Minibinder design against quinol monooxygenase YgiN

The site on YgiN, a quinol monooxygenase from Pseudonocardiaceae, posed a problem of mixed chemistry. Acidic and basic side chains lay among aromatic rings and prolines, so a binder had to cover nonpolar surface while accommodating both kinds of charge.

Target sequence: MILTITELLVVPGAEAEFLIAVDKALPELLGAAGCHSARLVRCTSAPERFVLLSEWATLESHTEDFYRSEAFLRWRDAVSEHLCEPPRVEHAEDLTGLITR

Starting binder, 87 residues: MRRPRTRAERHERHRRLLRVAARLERRAREELSGEALAEFRLSQAVLFDPGQAPRARRAYEEWWPERADPEDARLYIEQIDEEARRR

Here is the predicted structure of the unmutated complex.
């Protein structure tokens, strides 16, 4: 299980438009084979800064299969429309299921 | 070491990169198909996931120099090189 952490810096003042664009495009991401979930959060101290957390079965389902698809291009263009700069992306192994007290 | 870009400069650069990507995708759809088109799209993922810079560099070396406008090529390569340095 891979958790992808995507930091998104939105043009100040365009946050509502950004959220509408993401909501409309979300099926492109969630419909991707191997994508299990997505959660968008906003930084409480910096309202223009968002983080998208997405869960993937494998790294390859994201960086090989999804990135080759037309769905990815539609997703990228929708998300990027209101960004100041390219996202920052990290793909991480999700260890939550292995953590015990 | 030169001065870091301002937020406005980064925003304008980002918009230009997206326009370059649109031009390249249009040409790729005209010239490529199947797996070749899919591999080209993979290389363009650098504009969303900068960790894909090595793939973008390979695509440039194998396909792009002969097909891209020189201005577009310069901007794209600058982005790839900057992302490689940031890691």
């Amino acid at each position: 299980m891979i958790l992808t952490i995507t930091e998104l810096l939105v043009v100040p003042g365009a946050e509502a438009e950004f959220l509408i664009a993401v909501d409309k495009a979300l099926p492109e991401l969630l419909g991707a084979a191997g994508c299990h979930s997505a959660r968008l959060v906003r930084c409480t101290s910096a309202p223009e800064r968002f983080v998208l957390l997405s869960e993937w079965a494998t790294l390859e389902s994201h960086t090989e299969d999804f990135y080759r698809s037309e769905a990815f291009l539609r997703w990228r263009d929708a998300v990027s429309e209101h960004l100041c700069e390219p996202p920052r992306v990290e793909h991480a192994e999700d260890l939550t299921g292995l953590i015990t007290r | 070491m030169r001065r870091p870009r301002t937020r406005a400069e980064r925003h304008e650069r980002h918009r230009r990169l997206l326009r370059v990507a649109a031009r390249l995708e249009r040409r790729a759809r005209e010239e490529l198909s199947g797996e070749a088109l899919a591999e080209f799209r993979l290389s363009q993922a650098v504009l969303f996931d900068p960790g894909q810079a090595p793939r973008a560099r390979r695509a440039y070396e194998e396909w792009w120099p002969e097909r891209a406008d020189p201005e577009d090529a310069r901007l794209y390569i600058e982005q790839i090189d900057e992302e490689a340095r940031r890691r």

All structures and binding changes described here were computed, not observed in an experiment. Each variant was made from the best design so far, the incumbent, and compared with it. Mutations always refer to the binder.

1. According to the prediction, A22R made the binder better at holding the target. The alanine in helix 1 had made no lasting contact, whereas arginine formed salt bridges with target D77 and E81. Its length and positive charge probably suited this acidic patch. A22R was carried forward.

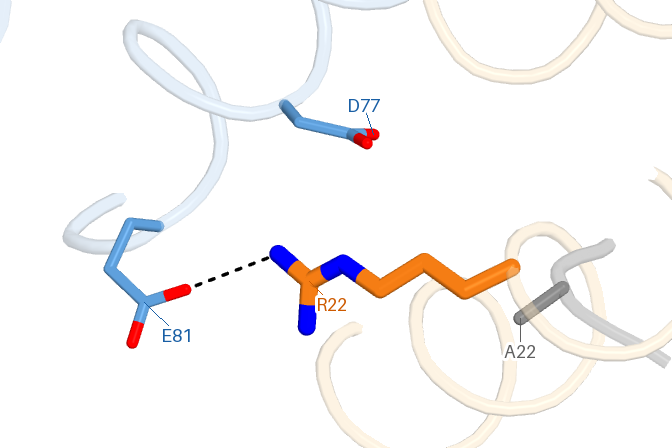
A22R beside target D77 and E81, with the old side chain gray, the new one orange and target residues blue. The close-ups each come from a single predicted structure, whose polar contacts are dashed; the text counts only contacts that most of the models share.

2. Binding was evaluated for D49V, which hurt it in the model. The aspartate, in the loop after helix 2, had hydrogen-bonded to target Y67 and H91 and rested against Y67 and V89. Valine kept only the nonpolar contact with Y67, suggesting that the polar bonds mattered. The incumbent stayed.

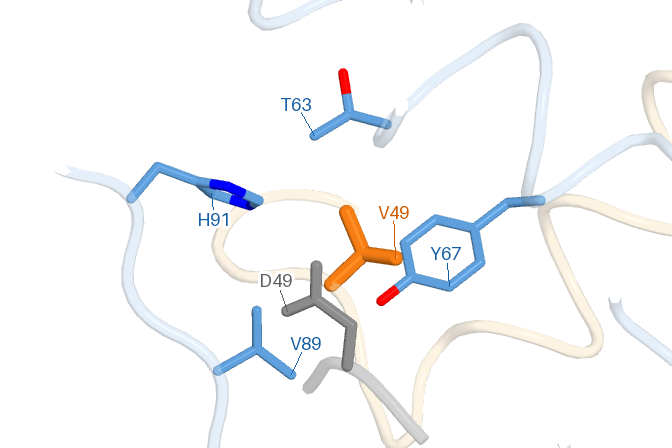
D49V with target Y67, V89 and H91.

3. The predicted outcome of E25L/L42A/L47K/F48L for engagement of the target was a large loss. In the incumbent, E25 of helix 1 had touched target L73. On helix 2, L42 had met target Y67 and R68, L47 had grazed the site, and F48 had sat among target T6, F72, R76, V79 and P87. The rejected variant could not be placed reliably, so no single mutation could be blamed.

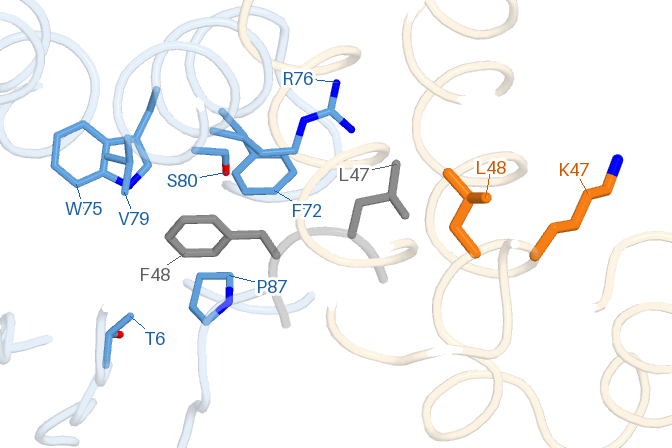
F48L and L47K laid onto the earlier design's pose, near target F72, R76, V79 and P87.

4. The takeaway for H14M/L18H/R29I/R87V was that predicted binding deteriorated. In helix 1, M14 kept target E85 and P86 but lost S80 and L83, including a hydrogen bond to the L83 backbone. Binder H18 touched target S80 as leucine had. R29I and the terminal R87V removed salt bridges to target E70 and E90, respectively. These effects could not be separated, and the set was dropped.

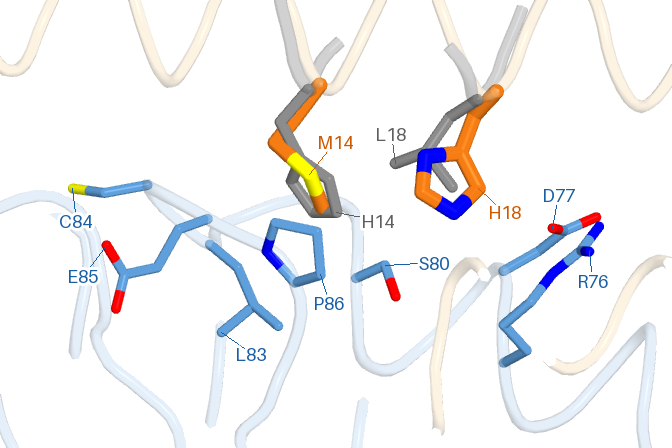
H14M and L18H with target S80, L83, E85 and P86.

5. In a word, the forecast for A45E was worse. The alanine in helix 2 had fitted against target Y67 and F72, and glutamate retained only Y67. A larger, charged side chain was probably a poor match for this aromatic surface. Alanine stayed.

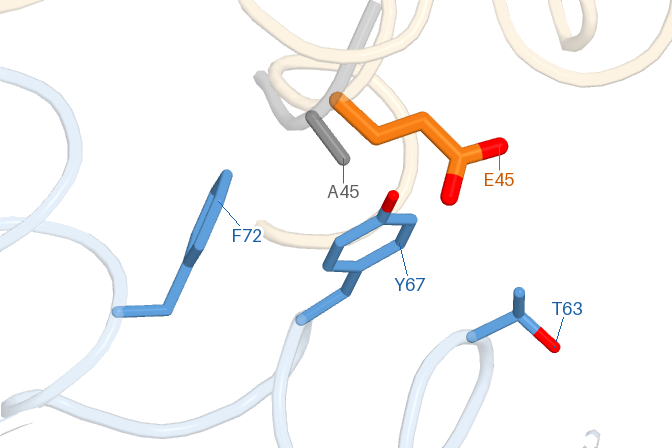
A45E with target T63, Y67 and F72.

6. With R29E, recognition of the target was expected to continue about unaltered. This helix 1 position traded a salt bridge with target E70 for a like-charge encounter, while binder E25 gained a salt bridge to target R76. Either the new bridge compensated or the old one had contributed little. The mutation was not kept.

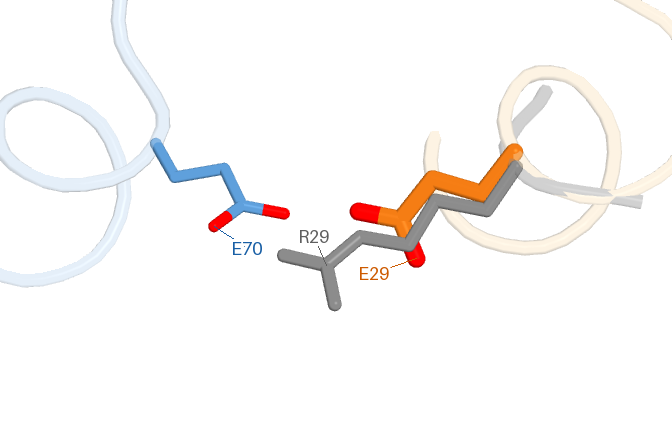
R29E with target E70.

7. D49N was predicted to make the binder worse at holding the target. Asparagine in this loop still hydrogen-bonded to target H91 and touched Y67, but lost the Y67 hydrogen bond and the V89 contact. Together with D49V, this suggested a need for the carboxylate, which a similarly shaped amide could not replace. Aspartate stayed.

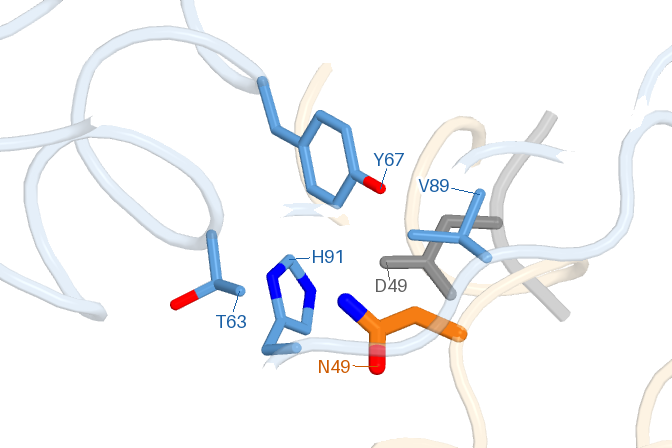
D49N with target Y67, V89 and H91.

8. Binding was computed for Q44R/Q52A/R55E/R57A, which weakened it. On helix 2, R44 put a positive charge near target R76 in place of a backbone hydrogen bond. On helix 3, E55 lost arginine's salt bridge to target E64 and hydrogen bond to the T63 backbone. Binder A52 still touched target Y67, and position 57 remained out of contact. Charge mismatch was a plausible but untested cause, and the set was discarded.

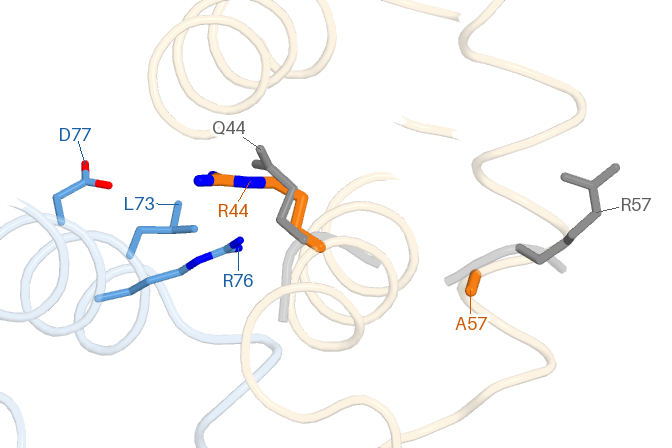
Q44R and R57A with target L73, R76 and D77.

9. The modelled outcome of H11L for engagement of the target was an improvement. Like histidine, leucine in helix 1 touched target V11 and C84 and shared a backbone hydrogen bond with C84, so its own contacts did not explain the gain. Nearby, binder H14 gained a hydrogen bond to the target S80 backbone. Leucine may simply have suited its nonpolar neighbors better. H11L joined A22R in the incumbent.

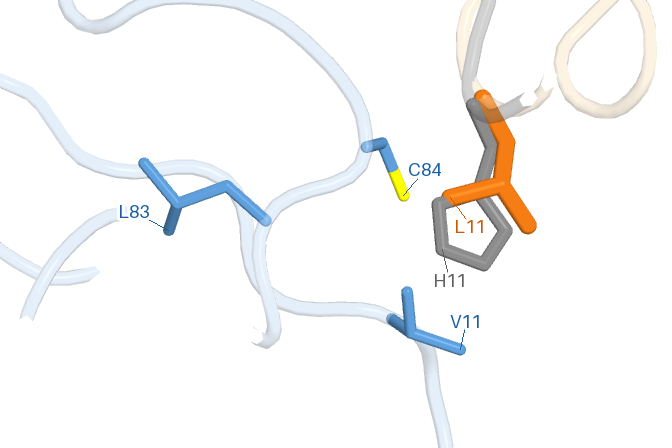
H11L with target V11, L83 and C84.

10. For L42V, the takeaway was a decline in predicted binding. Valine on helix 2 still lay against target Y67 and R68, but the main-chain hydrogen bond with Y67 disappeared, as did salt bridges from binder R22 to target E81 and binder E25 to target R76. The shorter side chain may have shifted the helix in this background. The incumbent stood.

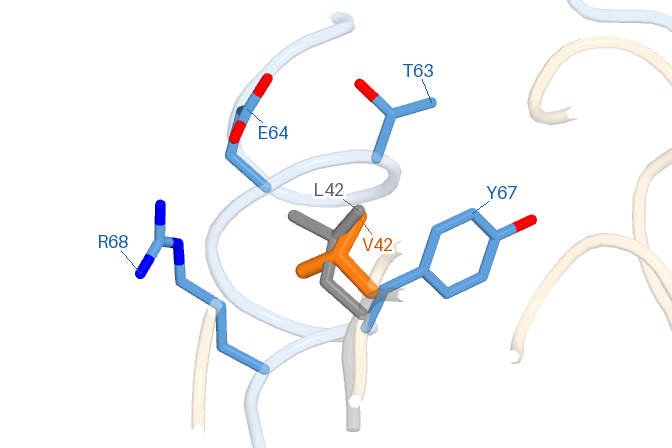
L42V with target E64, Y67 and R68.

11. Summed up in a word, predicted binding for S43G was worse. Neither residue at this helix 2 position held a target contact, so direct interactions offered no explanation. Glycine's flexibility may have destabilized the helix. Serine was retained.

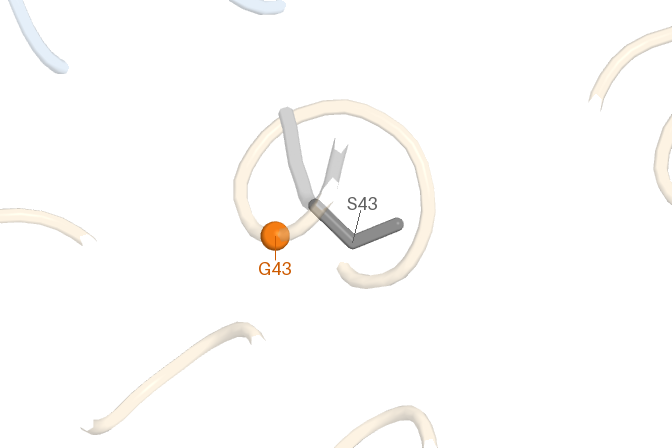
S43G, with no target residue close enough to be drawn.

12. With F48A made, modelled recognition of the target remained about the same. Alanine on helix 2 kept target F72 and R76 while giving up T6, V79 and P87. Despite its broad reach, the phenyl ring apparently brought little net benefit. The incumbent was unchanged.

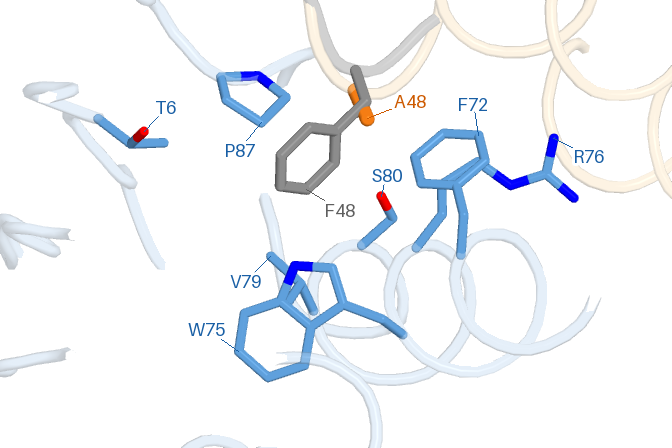
F48A with target T6, F72, R76, V79 and P87.

13. By the prediction, H14W gave the binder a better hold on the target. Tryptophan in helix 1 preserved the hydrogen bond to the target S80 backbone and the contacts from L83 through P86, and extended its packing to S80 and P87. The larger ring probably covered this proline-containing loop more fully while still offering a hydrogen bond donor. H14W was carried forward.

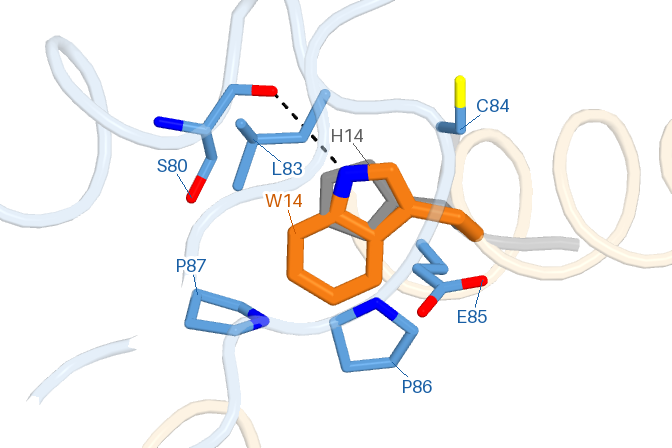
H14W with target S80 and L83 through P87.

14. Binding was evaluated for R41Q, which hurt it badly in the model. The arginine on helix 2 had hydrogen-bonded to the backbone of target R68 and S69 and lain along these residues, E70 and L73. Glutamine still touched R68 and L73 and bonded to E70, but lost the backbone bonds. Arginine's reach and donor-rich tip seemed important, and it stayed.

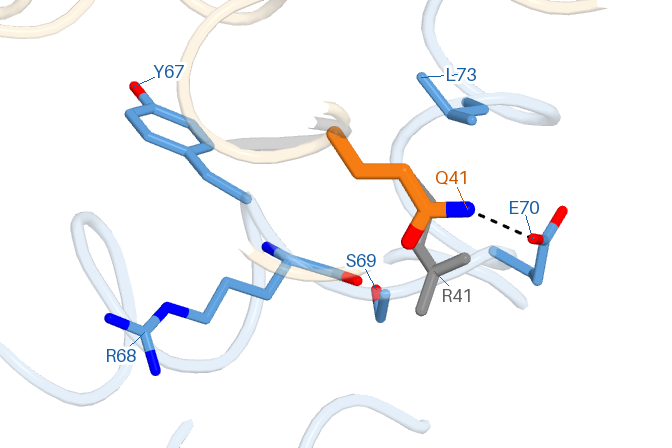
R41Q with target R68, S69, E70 and L73.

15. The computed outcome of L18T for engagement of the target was essentially no change. Leucine in helix 1 had rested on target S80, which threonine only brushed, while binder Q44 gained a hydrogen bond to target R76. The leucine contact appeared minor. The mutation was not adopted.

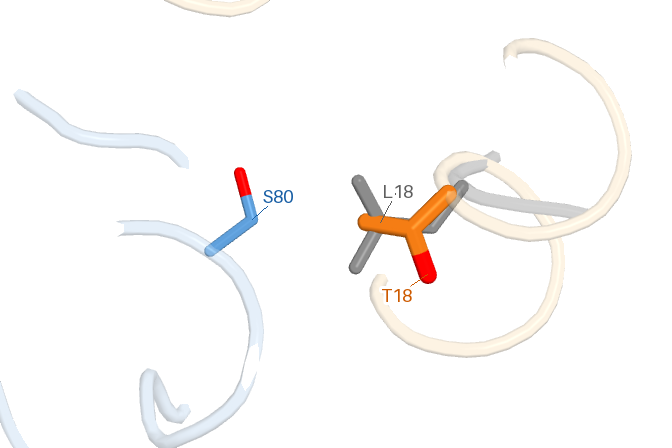
L18T with target S80.

16. The takeaway for R10Y/E25I/E35W/R41Y was that predicted binding deteriorated sharply. Across helices 1 and 2, binder R10, E25 and E35 had formed salt bridges with target E85, R76 and R68, respectively, and binder R41 had bonded to the target backbone. No dependable bound arrangement emerged, and the variant was rejected. Given R41Q, losing that arginine was a plausible contributor, though its share was not isolated.

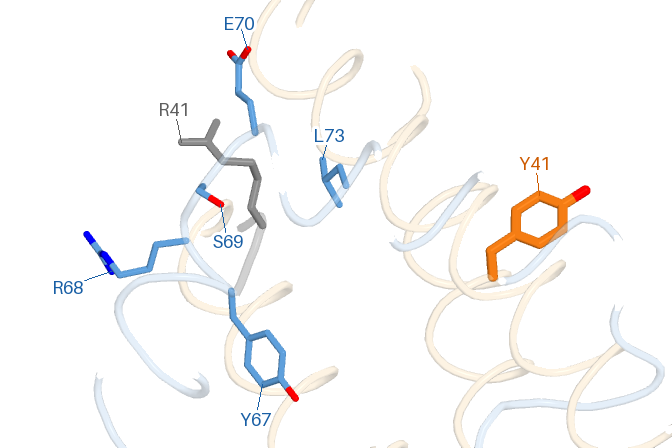
R41Y laid onto the earlier design's pose, near target R68, S69, E70 and L73.

17. In a word, predicted binding for L42V/F48A/W64L/E83Q was better. On helix 2, V42 kept target Y67 and R68 but lost E64 and the backbone bond to Y67. Binder A48 kept target P87 and a backbone bond with V89 while losing R76 and V79. Position 64 in helix 3 stayed out of contact, and Q83 in helix 4 lost a faint touch on target P86. These contacts did not explain the gain. Alone in an earlier background, L42V had been unfavorable and F48A neutral, so credit went only to the set, which was kept.

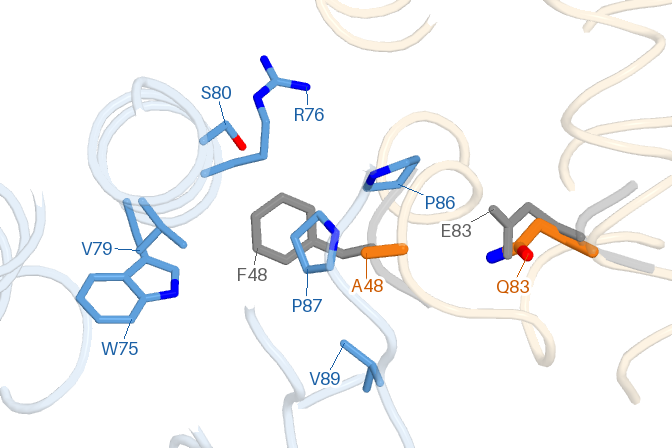
F48A and E83Q with target R76, V79, P86, P87 and V89.

The best design overall was A22R/H11L/H14W/L42V/F48A/W64L/E83Q. It was predicted to bind far better than the start, with a confidently modelled interface.

Final sequence: MRRPRTRAERLERWRRLLRVARRLERRAREELSGEALAEFRVSQAVLADPGQAPRARRAYEEWLPERADPEDARLYIEQIDEQARRR

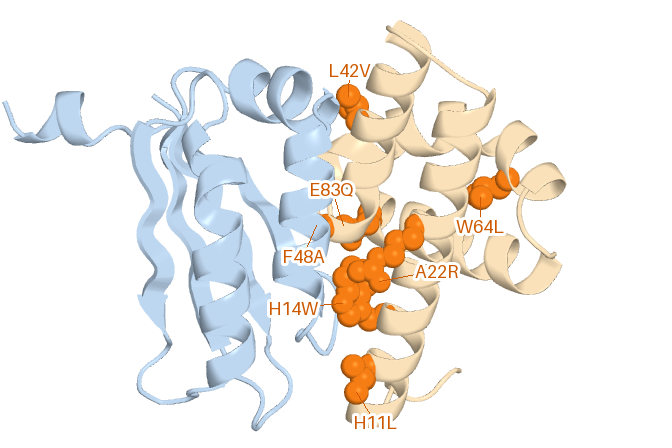
The whole final complex, with the target pale blue, the binder pale orange and side chains that differ from the start as orange spheres.

On binder helix 1, the predictions favored leucine at 11 beside target C84, tryptophan at 14 across the target's L83 to P87 loop, and arginine at 22 facing target D77. On helix 2 and the following loop, they favored arginine at 41 reaching the target backbone at R68, a small alanine at 45 against target Y67 and F72, and aspartate at 49 bonding to target Y67 and H91. Binder positions 18, 29 and 48 tolerated the single mutations tried, while valine at 42 succeeded only in combination. The predictions argued against replacing binder R41 or D49, putting glutamate at 45 or glycine at 43, and, less certainly, altering several interface charges at once.